Antibody variants against an IS200-like transposase domain

The target is a bacterial protein containing a transposase IS200-like domain. The site is a stretch of aromatic and charged loops with neighbouring helices, and the binder is an antibody Fv. Nothing here is measured: every structure and outcome is a prediction.

Target: MPSVRISKELASGIYYLTFTVRNWYYIFDRHNRFQILADSLKYCQKNKGVKIYAYVFMINHLHLIASGYDMIGFVRDFKRHTSKEMQNNIIATELGVLRLFDLGNGKYEFWSRTNMPKMIESEEYIIQKINYVHANPVRRQYVKKPEDWMWSSANPDSDIVIEPLVL

Starting Fv: VH: EVQLVESGGGLVQPGGSLRLSCAASGFPVSYAYIHWVRQAPGKGLEWVASILPTLGITSYADSVKGRFTISADTSKNTAYLQMNSLRAEDTAVYYCARPGGPDGDADYFAYWGQGTLVTVSS VL: DIQMTQSPSSLSASVGDRVTITCRASQSIYDGVAWYQQKPGKAPKLLIYSASNLQSGVPSRFSGSRSGTDFTLTISSLQPEDFATYYCQQSFTGLITFGQGTKVEIK

Modelled complex:
């Protein structure tokens, strides 16, 4: 089970979070897998007190700039839920891919175990990280403008509630 | 276990063509970036090209653009570098490489093949 | 195009020495740097990613740091197996650039 390095004392801060698929496999772009990520985030906003300031879903990872009263619990529950939903999705749509996530002992691991969450300690750094997050799909040539990527807080039609920054 | 094995290097005359292969095992090439990085004798590393097969995204260094084509055959789990109009300065060991790292944003090459030598000489 | 200016081009050191190698990016690339070790006749080996994170299986005597556009690889106590050539790499954009390399030799 992947470990999270966010301490209880940091749960009240704003964090830059990255969740990466095991072995960096590019798998989110099909079979409605982006929607699995979005639905889990919306659930966490409604039920776990998570505030999202920016996000982007890439093909093998996602970034969040977020806060909440229990960030440790959020990260654990988000990983557990999405891992199970992805497993069910892969079984139903792409069974041959399932073996990429089998540890060889009957255990399934979807997410990379190494997370390096970074507490955001300055207003300037938050702005830089939001711009970096929004530019990722352009840098990777998925789209020409940040607002054109459907799976980003840069898109005006995003249905994930974005918390305004009070600076 | 991720492995990359290059082949297809050899001696070729200027203006000639050569196709390099990068055979992958331990992962499906469809779902990962594959890169070519070269190193001229006694010189540093130079990135050449990349492909993400599932999305059909390719990129090339300016020094090879228009002459080299990167491709993949997912049924053979192999990436290719087609090198045309070869020049003496293309003489190098050619490595294929695959990104790895928990960040996910950037291509930091955790996996490399052993390299294959291409010599362009009369 | 982002240029990575690596220095020095070579250095001589003894076992136990602290060794520092630097790369300067031609523009801001945040933490978008990796460091590699390469021994003669071998492929490069990833040491550090995202400026300061140690790759799995790499000894803790290796560390990386960033100050603005300056990036540093440090070997805290040089070992016999550390005599090699080291490269920095930027991956902030989709076009990848390496530094010219630093050869670390036995004094």
């Amino acid at each position: 089970m992947p470990s999270v390095r966010i301490s209880k004392e940091l749960a009240s801060g704003i964090y830059y979070l990255t969740f990466t698929v095991r072995n960096w496999y590019y798998i989110f772009d099909r079979h409605n897998r982006f929607q699995i990520l979005a639905d889990s985030l919306k659930y966490c906003q409604k039920n776990k007190g998570v505030k999202i300031y920016a996000y982007v879903f890439m093909i093998n990872h996602l970034h969040l700039i977020a806060s909440g009263y229990d960030m440790i619990g959020f990260v654990r529950d988000f990983k557990r839920h999405t891992s199970k939903e992805m497993q069910n999705n892969i079984i139903a749509t792409e069974l041959g891919v399932l073996r990429l996530f089998d540890l060889g002992n009957g255990k399934y691991e979807f997410w990379s175990r190494t997370n390096m969450p970074k507490m955001i300690e300055s207003e300037e750094y938050i702005i830089q990280k939001i711009n970096y997050v929004h530019a990722n799909p352009v840098r990777r040539q998925y789209v020409k403008k940040p607002e054109d990527w459907m799976w980003s807080s840069a898109n005006p039609d995003s249905d994930i509630v974005i918390e305004p920054l009070v600076l | 276990e991720v492995q990359l094995v290059e082949s297809g290097g050899g001696l070729v005359q200027p203006g000639g063509s050569l196709r390099l292969s990068c055979a992958a095992s331990g992962f499906p090439v469809s779902y990962a970036y594959i890169h070519w990085v070269r190193q001229a004798p006694g010189k540093g590393l130079e990135w050449v090209a990349s492909i993400l097969p599932t999305l059909g995204i390719t990129s090339y260094a300016d020094s090879v653009k228009g002459r080299f084509t990167i491709s993949a055959d997912t049924s053979k789990n192999t990436a290719y570098l087609q090198m045309n109009s070869l020049r003496a300065e293309d003489t190098a060991v050619y490595y294929c490489a695959r990104p790895g790292g928990p960040d996910g944003d950037a291509d930091y090459f955790a996996y490399w093949g052993q390299g294959t030598l291409v010599t362009v000489s009369s | 195009d982002i240029q990575m200016t690596q220095s020095p081009s070579s250095l001589s050191a003894s076992v136990g020495d602290r060794v520092t190698i630097t790369c300067r990016a031609s523009q801001s690339i945040y933490d978008g740097v990796a460091w590699y070790q390469q021994k003669p006749g071998k492929a490069p080996k990833l040491l550090i990613y995202s400026a300061s994170n140690l790759q799995s299986g790499v000894p803790s005597r290796f560390s990386g740091s960033r100050s603005g556009t300056d990036f540093t690889l440090t070997i805290s106590s040089l070992q016999p197996e550390d005599f090699a050539t080291y490269y920095c790499q930027q991956s902030f954009t989709g076009l990848i650039t390496f530094g010219q390399g630093t050869k670390v030799e036995i004094k």

Numbering runs sequentially along each chain, not by an antibody scheme. The parent is the best design so far, and each variant is compared with it.

The first variant combines heavy-chain F27M/D103H/G104S with light-chain F92W. In the parent, F27 grazes target Y25, D103 has no steady contact, G104's backbone hydrogen-bonds to target H61, and F92 meets target Y132 and R139. The variant likely ranks below the parent. It has no reliable pose, so the cause is unclear.

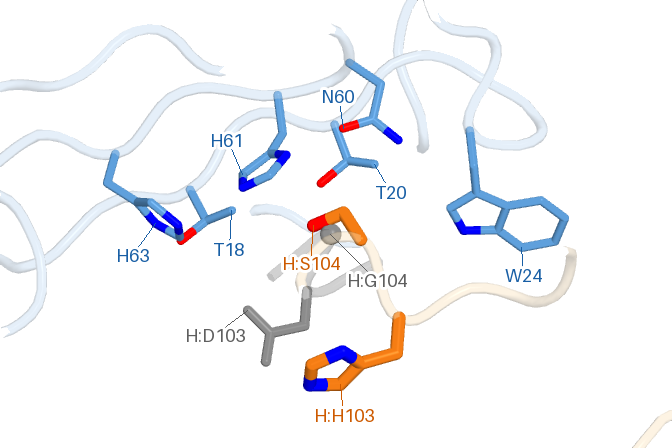
Heavy-chain G104S/D103H near target W24, H61 and H63, with old side chains gray, new ones orange and target residues blue. The close-ups each come from a single predicted structure, whose polar contacts are dashed; the text goes by what most predictions agree on, which may be fewer bonds.

Next is heavy-chain Y31S/Y33H/I57V/G101D. Y31 lies against target Y25, R30 and V97 and hydrogen-bonds to Y26 and E94. Y33 and I57 rest on target Y26 and Y142 respectively, and G101's backbone bonds to target W24. Predicted binding weakens sharply, and no dependable pose emerges. Losing the well-connected Y31 ring is a plausible cause.

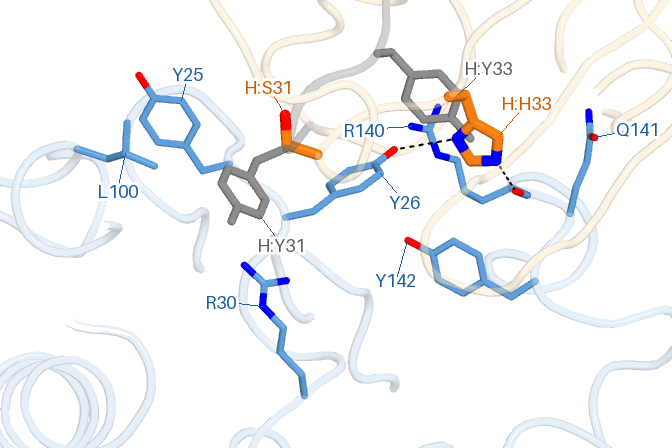
Heavy-chain Y31S/Y33H with target Y25, Y26 and R30.

Heavy-chain P99A/A106G alters two CDR-H3 residues: P99 has no steady contact, and A106 brushes target R140. This variant is predicted to bind far more avidly and becomes the parent. The new residues hardly touch the target, but heavy-chain S30 gains a backbone hydrogen bond to target R30, and heavy-chain I57 reaches target Q141. A more flexible loop may let the other loops settle.

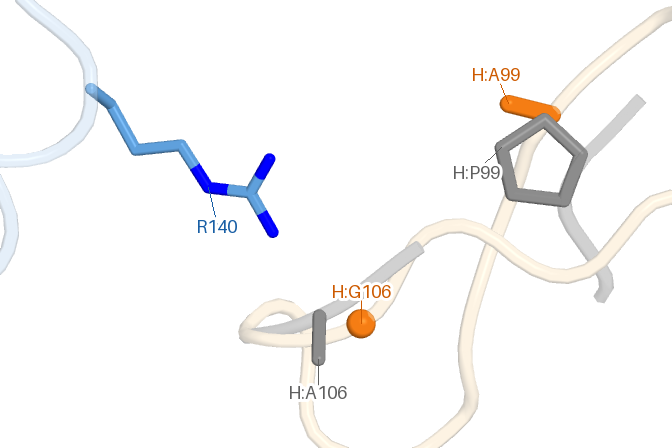
Heavy-chain A106G/P99A beside target R140.

Heavy-chain Y31Q/A32F/T54R/G100F replaces the tyrosine, now also against target I27, and T54, which hydrogen-bonds to target D29 and R30. A32 and G100 skim target Y26 and W24 respectively. This binder is expected to bind much less avidly than the parent. No pose is trustworthy; the lost tyrosine or crowding by the phenylalanines could be responsible.

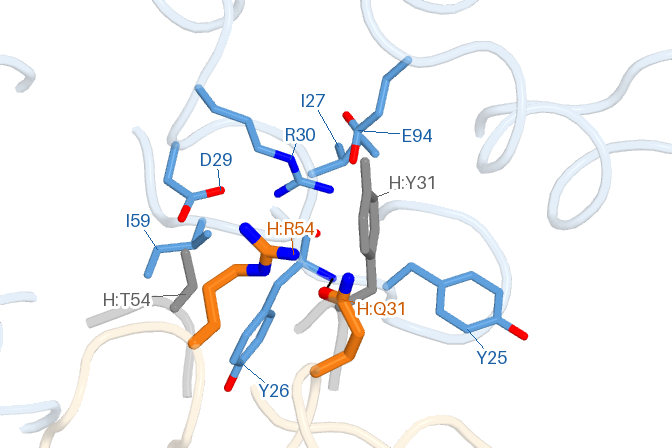
Heavy-chain Y31Q/T54R with target Y25, D29, R30 and E94.

Heavy-chain F27M/G100S/G106L comes with light-chain F92L. F27 rests on target Y25, the glycines graze target W24 and R140, and F92 still meets target Y132 and R139. My read is a large loss in predicted affinity. S100 lies against W24, but M27 loosens on Y25, L92 keeps only R139, and L106 finds no partner. The S30 bond also disappears, suggesting that the loops sit differently.

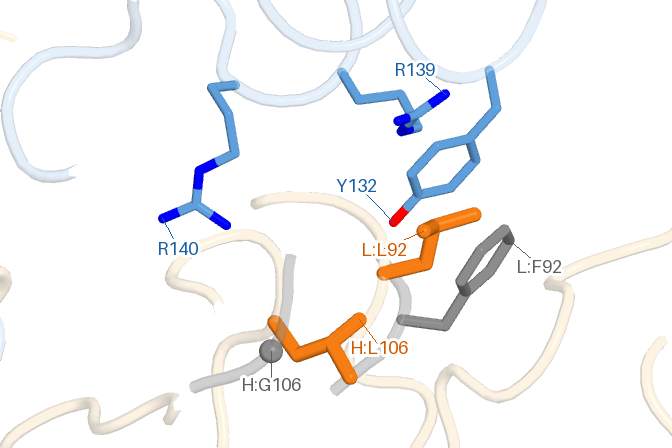
Light-chain F92L and heavy-chain G106L with target Y132, R139 and R140.

Heavy-chain F27Y/Y31S/A99N/G101R changes both aromatics beside target Y25, along with A99, near target Y26, and G101, near target T20 and W24. The prediction classes it as strongly affinity-reducing, with no reliable pose. Every variant lacking Y31 has fared this way, though always with other edits present.

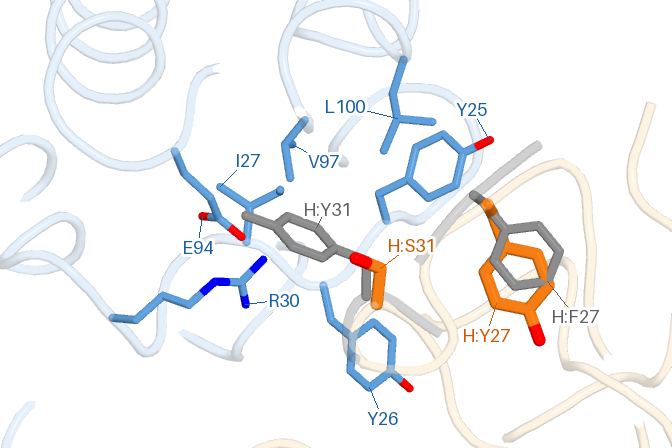
Heavy-chain Y31S/F27Y with target Y25, Y26, E94 and V97.

In heavy-chain Y33R/P53L, the old tyrosine lies on target Y26 and the proline has no steady contact. The variant likely ranks alongside the parent, which stays. R33 hydrogen-bonds to the backbone of target R140, L53 finds no partner, and heavy-chain T54 loses its bond to target R30. Gains and losses may cancel, and a ring at 33 seems dispensable.

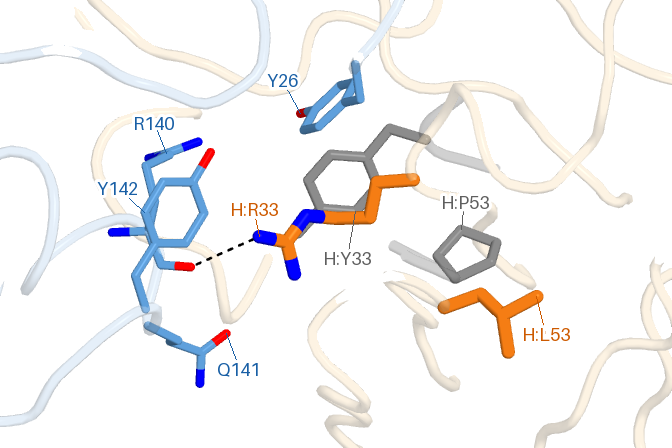
Heavy-chain Y33R/P53L with target Y26 and R140.

Heavy-chain Y33E/D105G/D107E is paired with light-chain D31E. Y33 rests on target Y26, D105 hydrogen-bonds to target Y132 and N136, D107 forms a salt bridge with target R140, and D31 has no steady contact. Predicted binding improves, making this the parent. E33 keeps Y26, E107 keeps the bridge, and E31 remains free. G105 gives up the aspartate's bonds, while the backbones of heavy-chain D103 and G106 gain bonds to target S112 and W24 respectively. The glycine may let CDR-H3 lie differently.

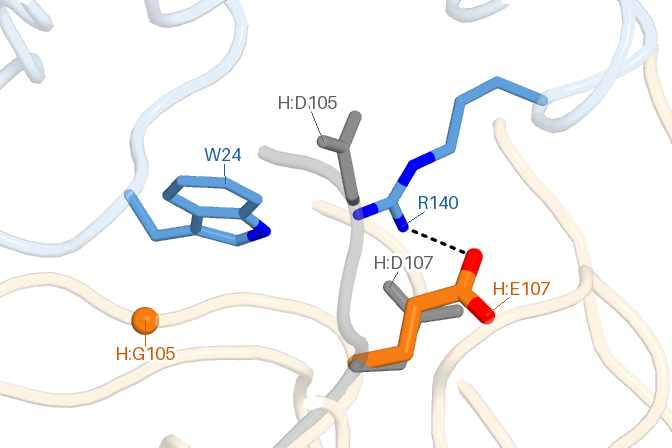
Heavy-chain D105G/D107E near target W24 and R140, with the old binder laid onto the new pose.

Heavy-chain T54G/L55R/R98K comes with light-chain F92S. T54 bonds to target D29 and R30, L55 lies on target I59 and Y142, R98 bonds to the backbone of target N23, and F92 covers target Y132 and R139. The variant is predicted to bind more avidly than the parent and is carried forward. G54 and S92 surrender most of their contact, and the recently gained CDR-H3 backbone bonds vanish. However, R55 forms a salt bridge with D29 while keeping I59, and K98 retains its bond and adds target Y25. Arginine plausibly suits a spot that offers both an acid and a hydrophobic surface.

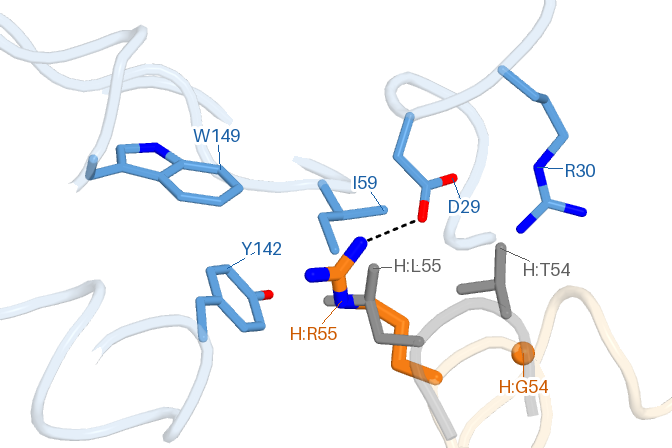
Heavy-chain L55R/T54G with target D29, R30, I59 and Y142.

Heavy-chain P28D/R55L/K98R/G105D restores three starting residues and replaces P28, which sits on target L100. R55 holds target D29 and I59, K98 holds target N23 and Y25, and G105 skims target T20, W24 and S112. This binder is expected to bind far less avidly than the parent. The pose shifts: D105 reaches target H61 and Y132 and R98 moves to W24, but D28 leaves L100, the D29 bridge is gone, and heavy-chain Y31 loses its backbone bond to target Y26. The new contacts apparently cannot repay a disturbed CDR-H1.

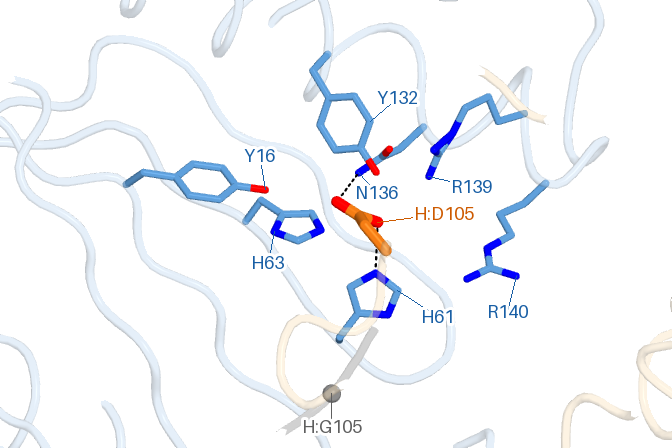
Heavy-chain G105D near target H61 and Y132, with the old binder laid onto the new pose.

Heavy-chain L52F/I57E/G106N is joined by light-chain Y30Q. L52 lies on target Y26, I57 on target Q141 and Y142, G106 near target W24, and Y30 on target Q128 and Y132. I expect a large drop in affinity. With no credible pose, I can only suspect the swap of packing side chains for polar ones, or crowding at 52 or 106.

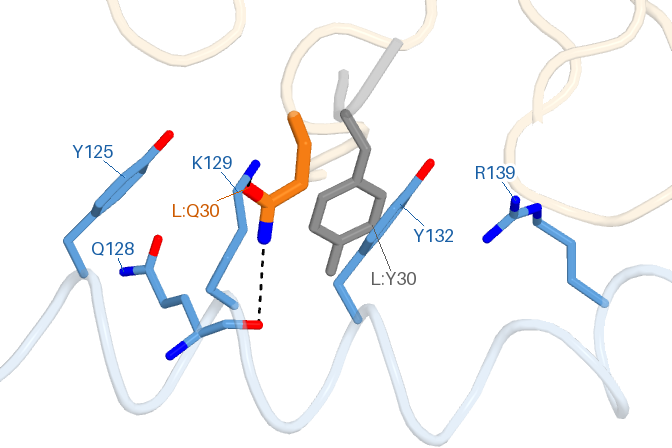
Light-chain Y30Q with target Q128 and Y132.

Heavy-chain L52A accompanies light-chain S28A/Y30E/G94Q. L52 and Y30 have the contacts just described, while S28 and G94 have no steady ones. The predicted class is affinity-reducing. A52 still touches target Y26, A28 stays free, and Q94 brushes target R139 and Q141. E30 keeps target Y132 but trades Q128 for a salt bridge with K129, and light-chain E31 pairs with target K118. These bridges may be worth less than the packing of leucine and tyrosine.

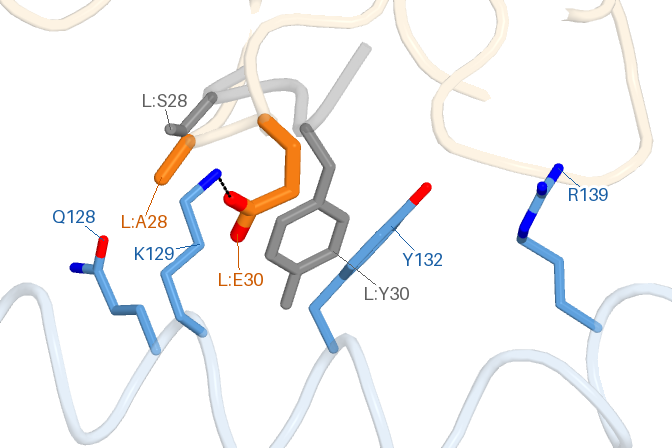
Light-chain Y30E/S28A with target Q128, K129 and Y132.

Heavy-chain G100L/G104F enlarges glycines that skim target N23 and W24, and target S112, respectively. The variant likely ranks far below the parent and has no reliable pose. As with earlier replacements at these positions, the loop may need glycine's small size or backbone freedom.

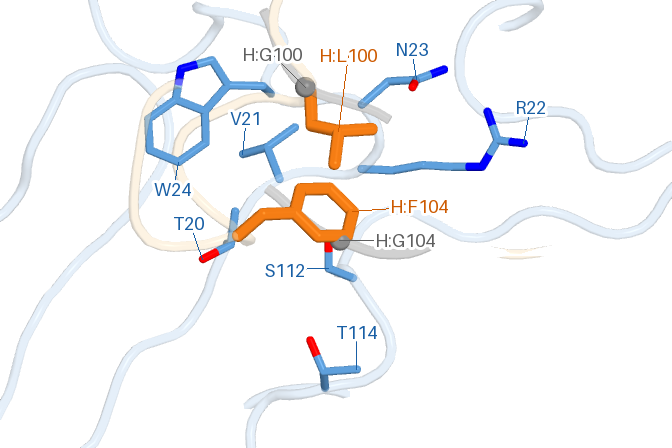
Heavy-chain G104F/G100L near target N23, W24 and S112, with the variant laid onto the earlier design's pose.

Heavy-chain R55L with light-chain S92Y replaces the arginine on target D29 and I59 and the serine grazing target R139. Predicted binding weakens. L55 keeps I59 but loses the salt bridge, and Y92 rests on target Y132. The added ring seems not to make up for the lost charge pair, though neither edit is tested alone.

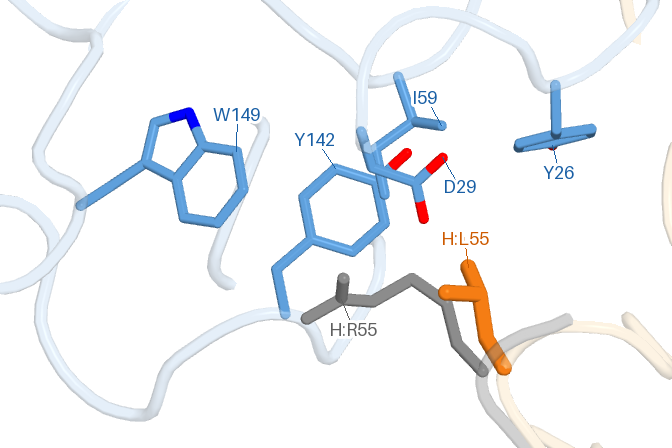
Heavy-chain R55L with target D29, I59 and Y142.

The best design carries heavy-chain Y33E/T54G/L55R/R98K/P99A/D105G/A106G/D107E and light-chain D31E/F92S. It has a confidently modelled interface and is predicted to bind far better than the start.

Final Fv: VH: EVQLVESGGGLVQPGGSLRLSCAASGFPVSYAEIHWVRQAPGKGLEWVASILPGRGITSYADSVKGRFTISADTSKNTAYLQMNSLRAEDTAVYYCAKAGGPDGGGEYFAYWGQGTLVTVSS VL: DIQMTQSPSSLSASVGDRVTITCRASQSIYEGVAWYQQKPGKAPKLLIYSASNLQSGVPSRFSGSRSGTDFTLTISSLQPEDFATYYCQQSSTGLITFGQGTKVEIK

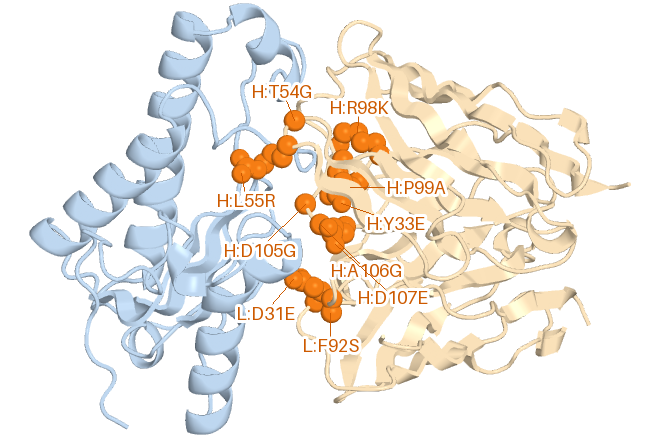
The final complex, with the target pale blue, the binder pale orange and side chains that differ from the start as orange spheres.

The predictions favor keeping heavy-chain Y31, which bonds to target Y26 and E94 and lies against I27, R30 and V97. Around it, they favor hydrophobic contacts: heavy-chain F27 on target Y25, P28 on target L100, L52 on target Y26 and I57 on target Q141 and Y142, plus light-chain Y30 on target Q128 and Y132. The favored charges are heavy-chain R55 for target D29, K98 for the backbone of target N23, and an acid at 107 for target R140.

They also favor a small, flexible CDR-H3, with heavy-chain A99 and glycines at 100, 101 and 104 to 106, while heavy-chain 33 tolerates varied side chains and light-chain 92 can be small. Avoid adding bulk to those glycines or trading the hydrophobic contacts for polar ones. Because edits always come in groups, each single-position preference remains an inference.